The target is the BolA protein from Chytriomycetaceae.

Target sequence: MFQAARTLALRSTPLRRFSAAAAAATGLTQGEERIYKLLQSSLAPAKLNVKDVSGGCGAMYAVEVASVKFKGQSLVKQHRMVVAAIEEEIKSAHGVQIKTEVAEN

Starting minibinder: DDDVRPFFLRIKLKVDGKTVPYDVEVVLRMSDGGDDKAIARPLDPHDVKKLDKEELKELKEQMKKRLKIFLKFQGEDLPDNLRFIFVQ

The two are predicted to dock like this:
């Protein structure tokens, strides 16, 4: 009676297996993380996504960012605000795809 | 409404016998009507010289390679009849 319930509760997967799966699921390379932090601090984004599209080499990135700071700014200006925010990290990069959105709050 | 995708590209070009970085903003505009364009302009036009025909041809070739990589990541192909417009 008690043993059946306890046996089910004790059939846990090792924490290390979850840690490996969680690390793979979070998937951020160091380059992705640095770009993410720069954009987060510069643009206070409501939405932010950063992906290395070059297989982890840090050569090419796709960035999606929504910010209230884009309100009233042209698409070209919004693009340039993103490039300026991450300039230090993309000096050795080959390209960045940038998608911006005006956030209302 | 058109599908508009902006990019920043850093392309190494041979200009006057030297390999130099050429930073370009590219806007890819794709429409159902088949008038697909890549509009390229230098990020800092004051920092770059005007490119000649051979330099523009090399820039176009390298831009196509980079744009193909970005679109392939999204499961797409670069349009066959993509027209390149270079603003200088």

All structures and binding effects here are computed, not measured.

## Mutant 1

Q: Binder R66 touches target M60 and H94, while binder F70 lies against target V53, M60 and G95 to Q97. Might the R66K/F70I mutant be expected to bind more poorly?

A: Yes, much poorer binding is expected, so the start remains the running best. No reliable bound structure emerges to explain why.

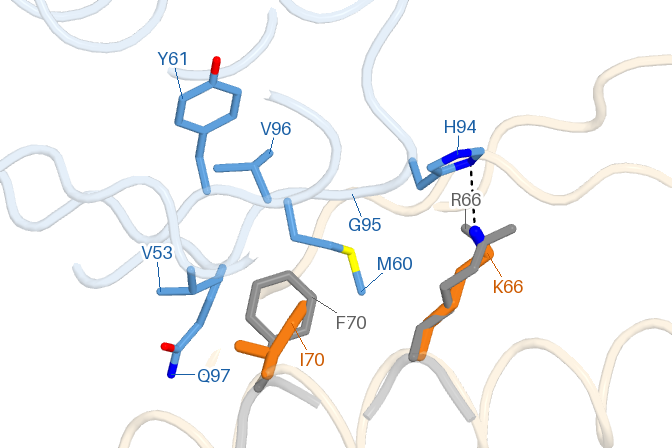
F70I and R66K near target M60 and H94 to Q97, with old side chains gray, new ones orange and target residues blue. The close-ups each come from a single predicted structure, whose polar contacts are dashed; the text goes by what most predictions agree on, which may be fewer bonds.

## Mutant 2

Q: Binder R10 rests on target K91 and hydrogen-bonds to its backbone; binder F70 covers target V53 and M60. Does R10S/F70Y affect binding?

A: It seems to: predicted binding weakens sharply. Y70 adds hydrogen bonds to the target backbone, but S10 only grazes target H94, probably being too short to replace arginine.

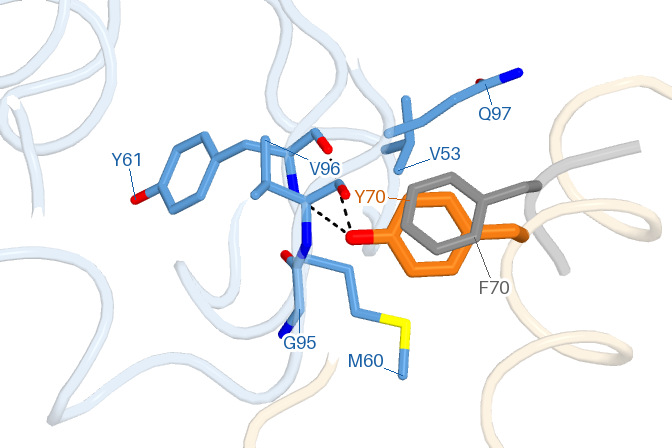
F70Y among target V53, M60, Y61 and G95 to Q97.

## Mutant 3

Q: Binder L9 brushes target H94 and G95, and binder I69 touches target M60. What would you expect L9Y/I69W to do to binding?

A: Probably weaken it greatly. The binder cannot be placed reliably, so crowding by the larger rings is only a guess.

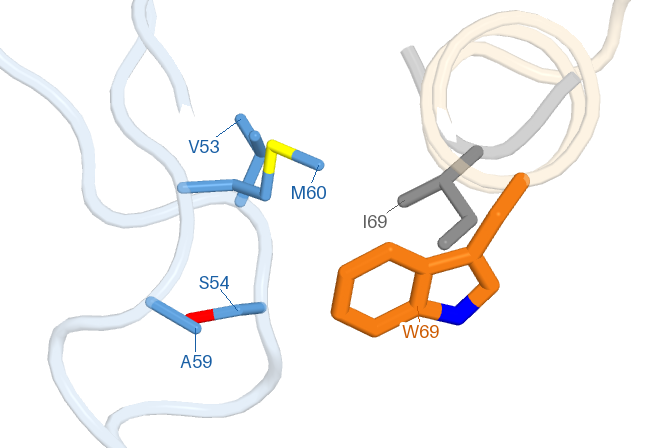
I69W near target V53, S54, A59 and M60.

## Mutant 4

Q: Binder V4 has no consistent target contact, and binder R5 grazes target Q97. Weaker or stronger with V4M/R5Q?

A: Weaker, by prediction. M4 still has no steady partner, and Q5 meets target K99. Binder E25 loses its salt bridge to target R80, which may contribute.

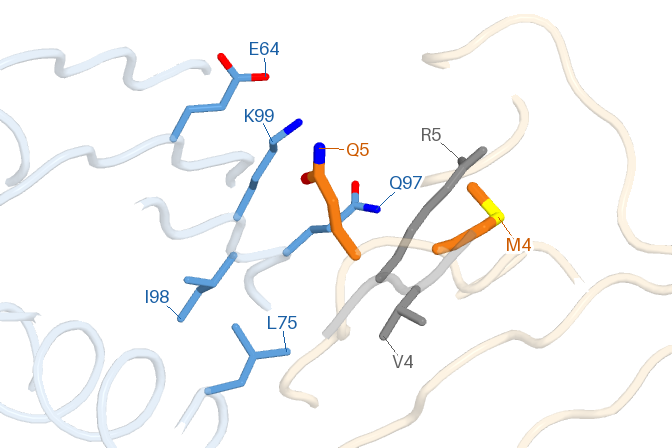
R5Q and V4M near target L75, Q97 and K99.

## Mutant 5

Q: Binder P6, in the first strand, touches target H79 and I98; binder Q74, in the helix, hydrogen-bonds to target Q97. Might P6M/Q74D bind more poorly?

A: No; it is predicted to bind far better and becomes the running best. M6 reaches L75, V76 and H79 on a target helix, keeping the backbone bond to target I98, while D74 hardly meets target Q97. Added hydrophobic packing is a plausible cause, though neither mutation is tested alone.

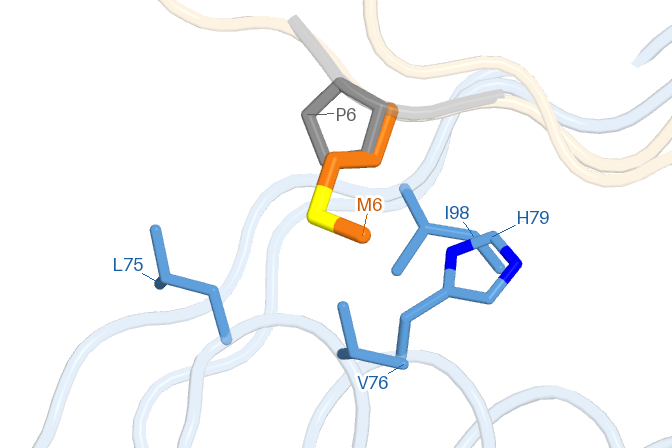
P6M beside target L75, V76, H79 and I98.

## Mutant 6

Q: Binder F7 touches target Q97, and binder R10 holds target K91. Tell me whether F7M/R10H affects binding.

A: It seems to: modelled binding falls far below the running best. M7 still touches target Q97, but H10 settles against target H94 and loses K91, suggesting that reach matters here.

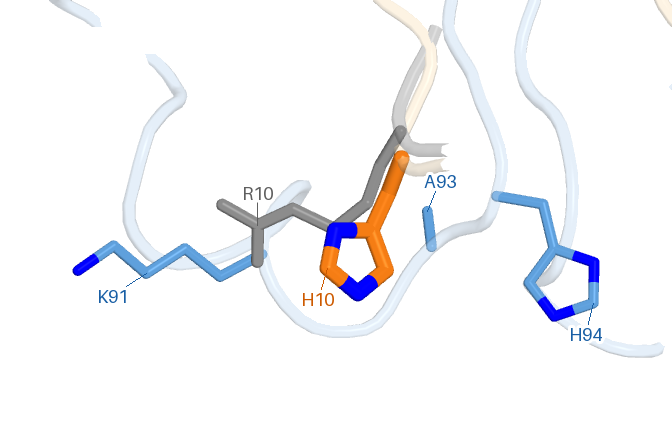
R10H near target K91, A93 and H94.

## Mutant 7

Q: Binder R66 hydrogen-bonds to the backbone of target H94, and binder F70 covers target G95 to Q97. What, if anything, should R66M/F70Y do to binding?

A: Weaken it, the prediction says. M66 keeps the packing but cannot form that bond. Y70 gains bonds to the target backbone, which may not repay the cost of burying its hydroxyl.

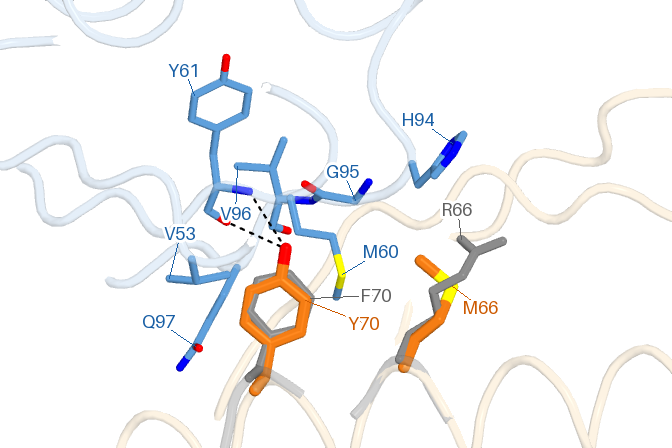
F70Y and R66M near target M60, Y61 and H94 to Q97.

## Mutant 8

Q: Binder F70 and F73 share target V53, with F73 also touching target K51. Weaker or stronger with F70L/F73L?

A: Much weaker, as computed. L70 retains only target M60 and G95, and L73 only target V53. Leucine probably covers too little of this surface.

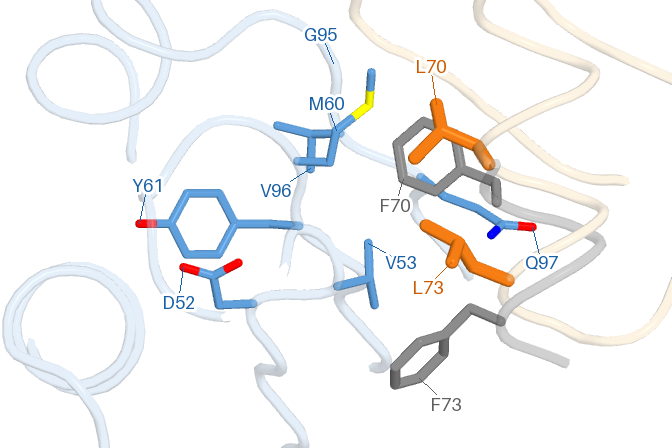
F70L and F73L near target V53, M60 and G95 to Q97.

## Mutant 9

Q: Binder R10 bonds to the backbone of target K91, and binder F70 spans target V53, M60 and G95 to Q97. Might R10K/F70L bind more poorly?

A: Yes, far poorer binding is expected. K10 touches target K91 without that bond, and L70 again loses target V53 and V96. Either loss could contribute.

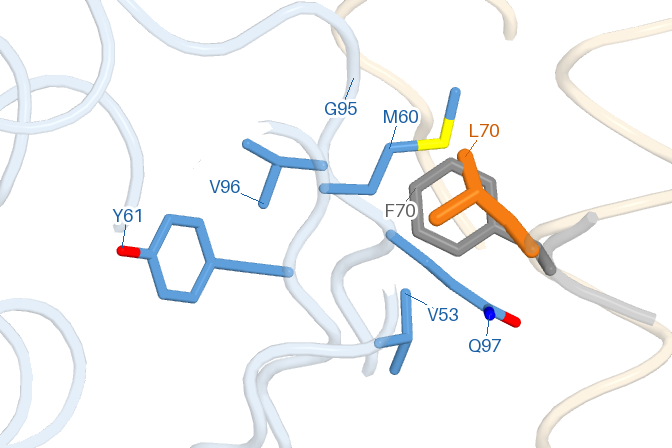
F70L among target V53, M60 and G95 to Q97.

## Mutant 10

Q: Binder L9 skims target H94 and G95, while binder R66 leans on target M60 and H94. Does L9W/R66Q affect binding?

A: It seems to: predicted binding drops steeply. W9 meets target G95, but Q66 loses target H94 and scarcely reaches M60, which may outweigh the new contact.

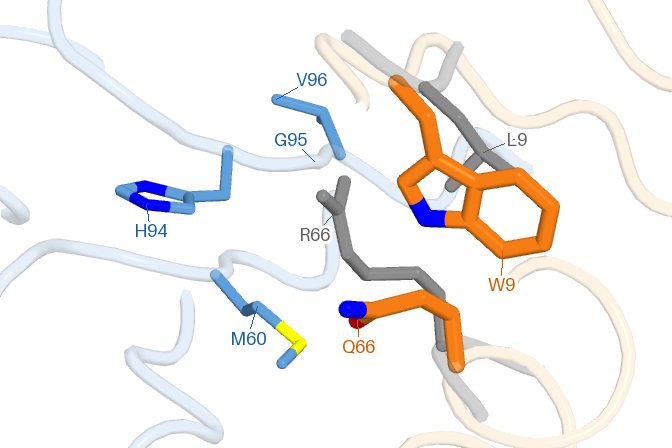
R66Q and L9W near target M60, H94 and G95.

## Mutant 11

Q: Binder M6 touches target L75, V76 and H79, and binder F73 touches target K51 and V53. What would you expect from M6L/F73A?

A: Probably weaker binding. L6 loses target L75 and V76, and A73 loses target K51. Branched leucine seems to lack methionine's reach.

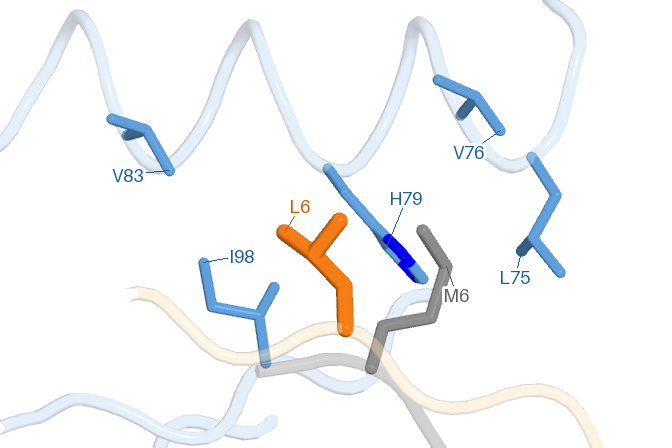
M6L near target L75, V76 and H79.

## Mutant 12

Q: Binder M6 reaches target L75 and V76, and binder F8 rests on target I90. Weaker or stronger with M6L/F8Y?

A: Weaker, by prediction. Y8 keeps the old contacts, whereas L6 again misses target L75 and V76, making it the likelier cause.

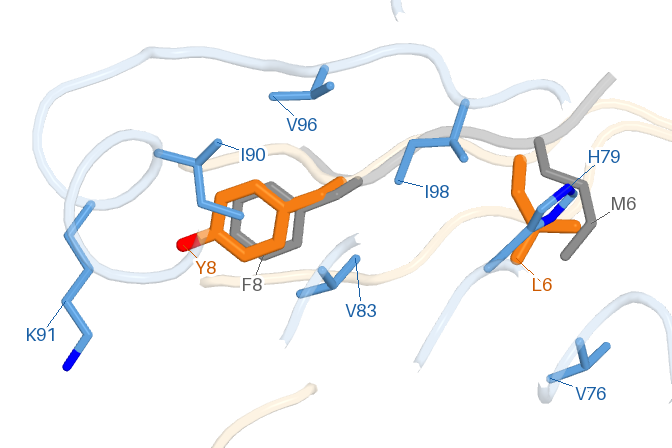
M6L and F8Y near target V76, H79 and I90.

## Mutant 13

Q: Binder L9 just reaches target H94 and G95, beside the patch under binder F70. Might L9Y/F70Q bind more poorly?

A: Yes, much poorer binding is expected. No dependable complex shows why, though polar glutamine may suit target V53 and M60 badly.

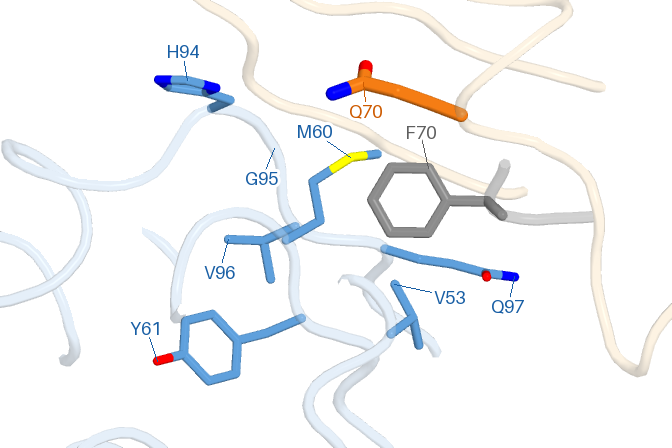
F70Q, laid onto the earlier design's pose, near target V53, M60 and G95 to Q97.

## Mutant 14

Q: Binder F8 touches target I90, and binder R66 touches target M60 and H94. Tell me whether F8Y/R66N affects binding.

A: It seems to: computed binding weakens. Y8 adds target V83, but N66 loses target H94, perhaps because asparagine is too short.

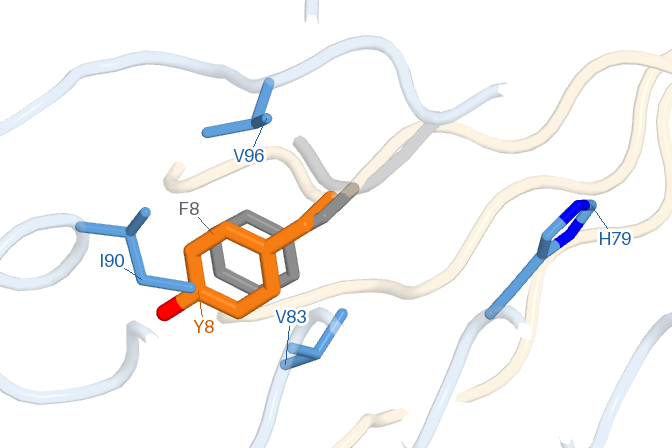
F8Y near target H79, V83, I90 and V96.

## Mutant 15

Q: Binder F8 lies against target I90, and binder F73 against target K51 and V53. What would you expect F8T/F73N to do to binding?

A: Probably strengthen it, and on that prediction this becomes the running best. T8 gives up target I90 but hydrogen-bonds to target H79; N73 bonds to target K51 while still touching V53. Small polar groups may suit these polar neighbours, though neither mutation can take sole credit.

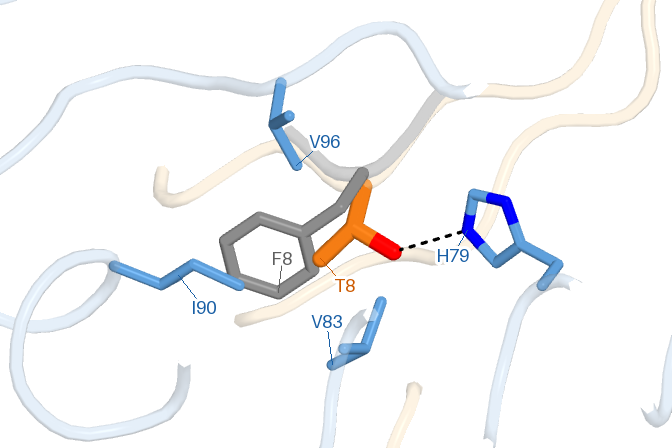
F8T near target H79, V83, I90 and V96.

## Mutant 16

Q: Binder M6 touches target L75, V76 and H79, and binder R66 bonds to the backbone of target H94. Weaker or stronger with M6V/R66D?

A: Far weaker, as modelled. V6 loses target V76, and D66 bonds to target H94 but no longer to its backbone. Shortening either side chain, or reversing the charge, could be responsible.

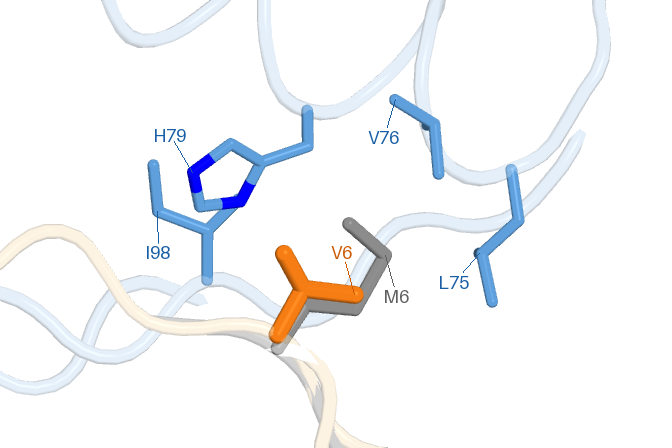
M6V near target L75, V76, H79 and I98.

## Mutant 17

Q: Binder R10 holds target K91, while binder F86 has no regular target partner. Might R10K/F86Y bind more poorly?

A: No; predicted binding is similar, and the running best stays. Y86 also lacks a partner. K10 trades the bond to target K91 for a salt bridge with target E87 and wider packing. This tolerance points toward F70L as the problem in mutant 9.

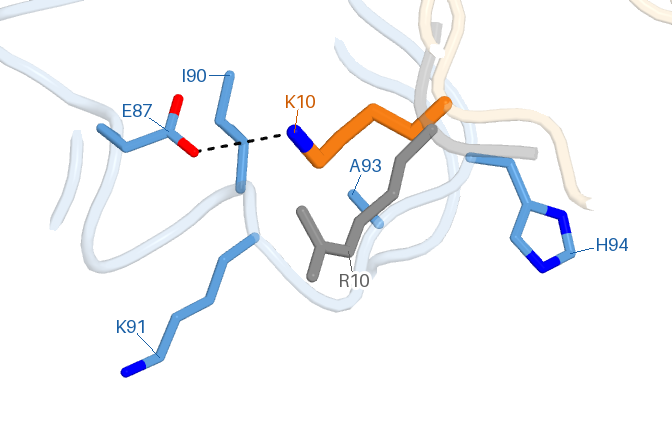
R10K near target E87, I90, K91 and H94.

## Mutant 18

Q: Binder R41 sits near the like-charged target R80, and binder R66 touches target M60 and H94. Does R41E/R66K affect binding?

A: It doesn't appear to in the prediction, so neither mutation is kept. E41 removes the like-charge pairing without gaining a contact, and K66 keeps the packing without the backbone bond. The effects may cancel, or lysine may simply fit, which would implicate F70I in mutant 1.

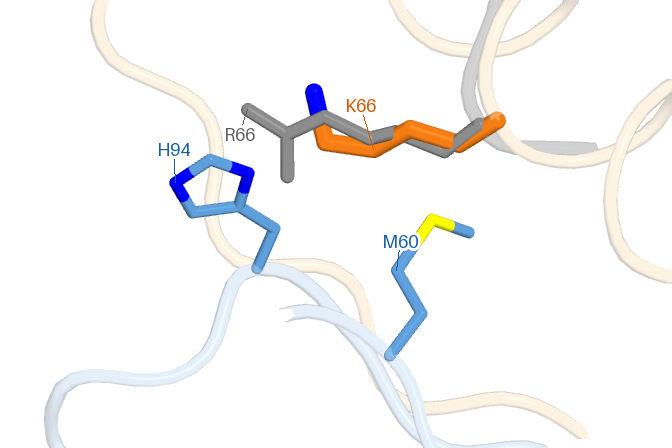
R66K beside target M60 and H94.

## The overall best

Mutant 15, carrying P6M, F8T, F73N and Q74D, is the overall best. It is predicted to bind far better than the start, with a confidently modelled interface.

Final sequence: DDDVRMFTLRIKLKVDGKTVPYDVEVVLRMSDGGDDKAIARPLDPHDVKKLDKEELKELKEQMKKRLKIFLKNDGEDLPDNLRFIFVQ

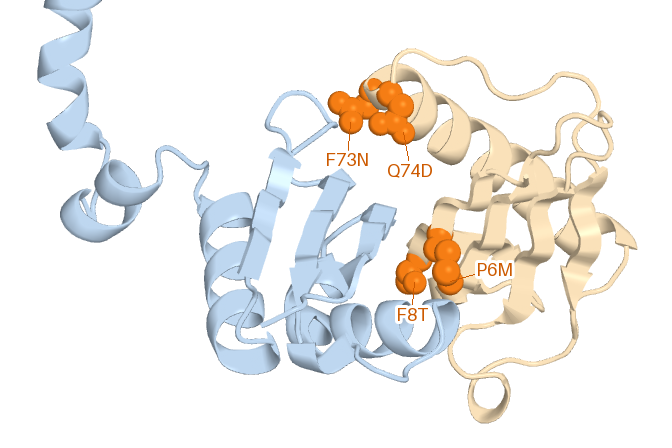
The final complex, with the target pale blue, the binder pale orange and side chains that differ from the start as orange spheres.

The predictions favor a binder strand whose positions 6, 8 and 10 pair with the backbone of target I98, V96 and H94. They prefer methionine at 6 to reach target L75 and V76, and a long, positive side chain at 10 beside target K91. Threonine at 8 and asparagine at 73 are favored as a pair, bonding to target H79 and K51, and binder E25 supplies a salt bridge to target R80.

On the binder helix, they favor phenylalanine at 70 across target V53, M60 and G95 to Q97, with arginine or perhaps lysine at 66. Since all mutations come in pairs, single effects remain inferences, but the predictions argue against replacing F70, shortening the side chains at 6, 10 or 66, and putting bulky aromatic rings at 9 or 69.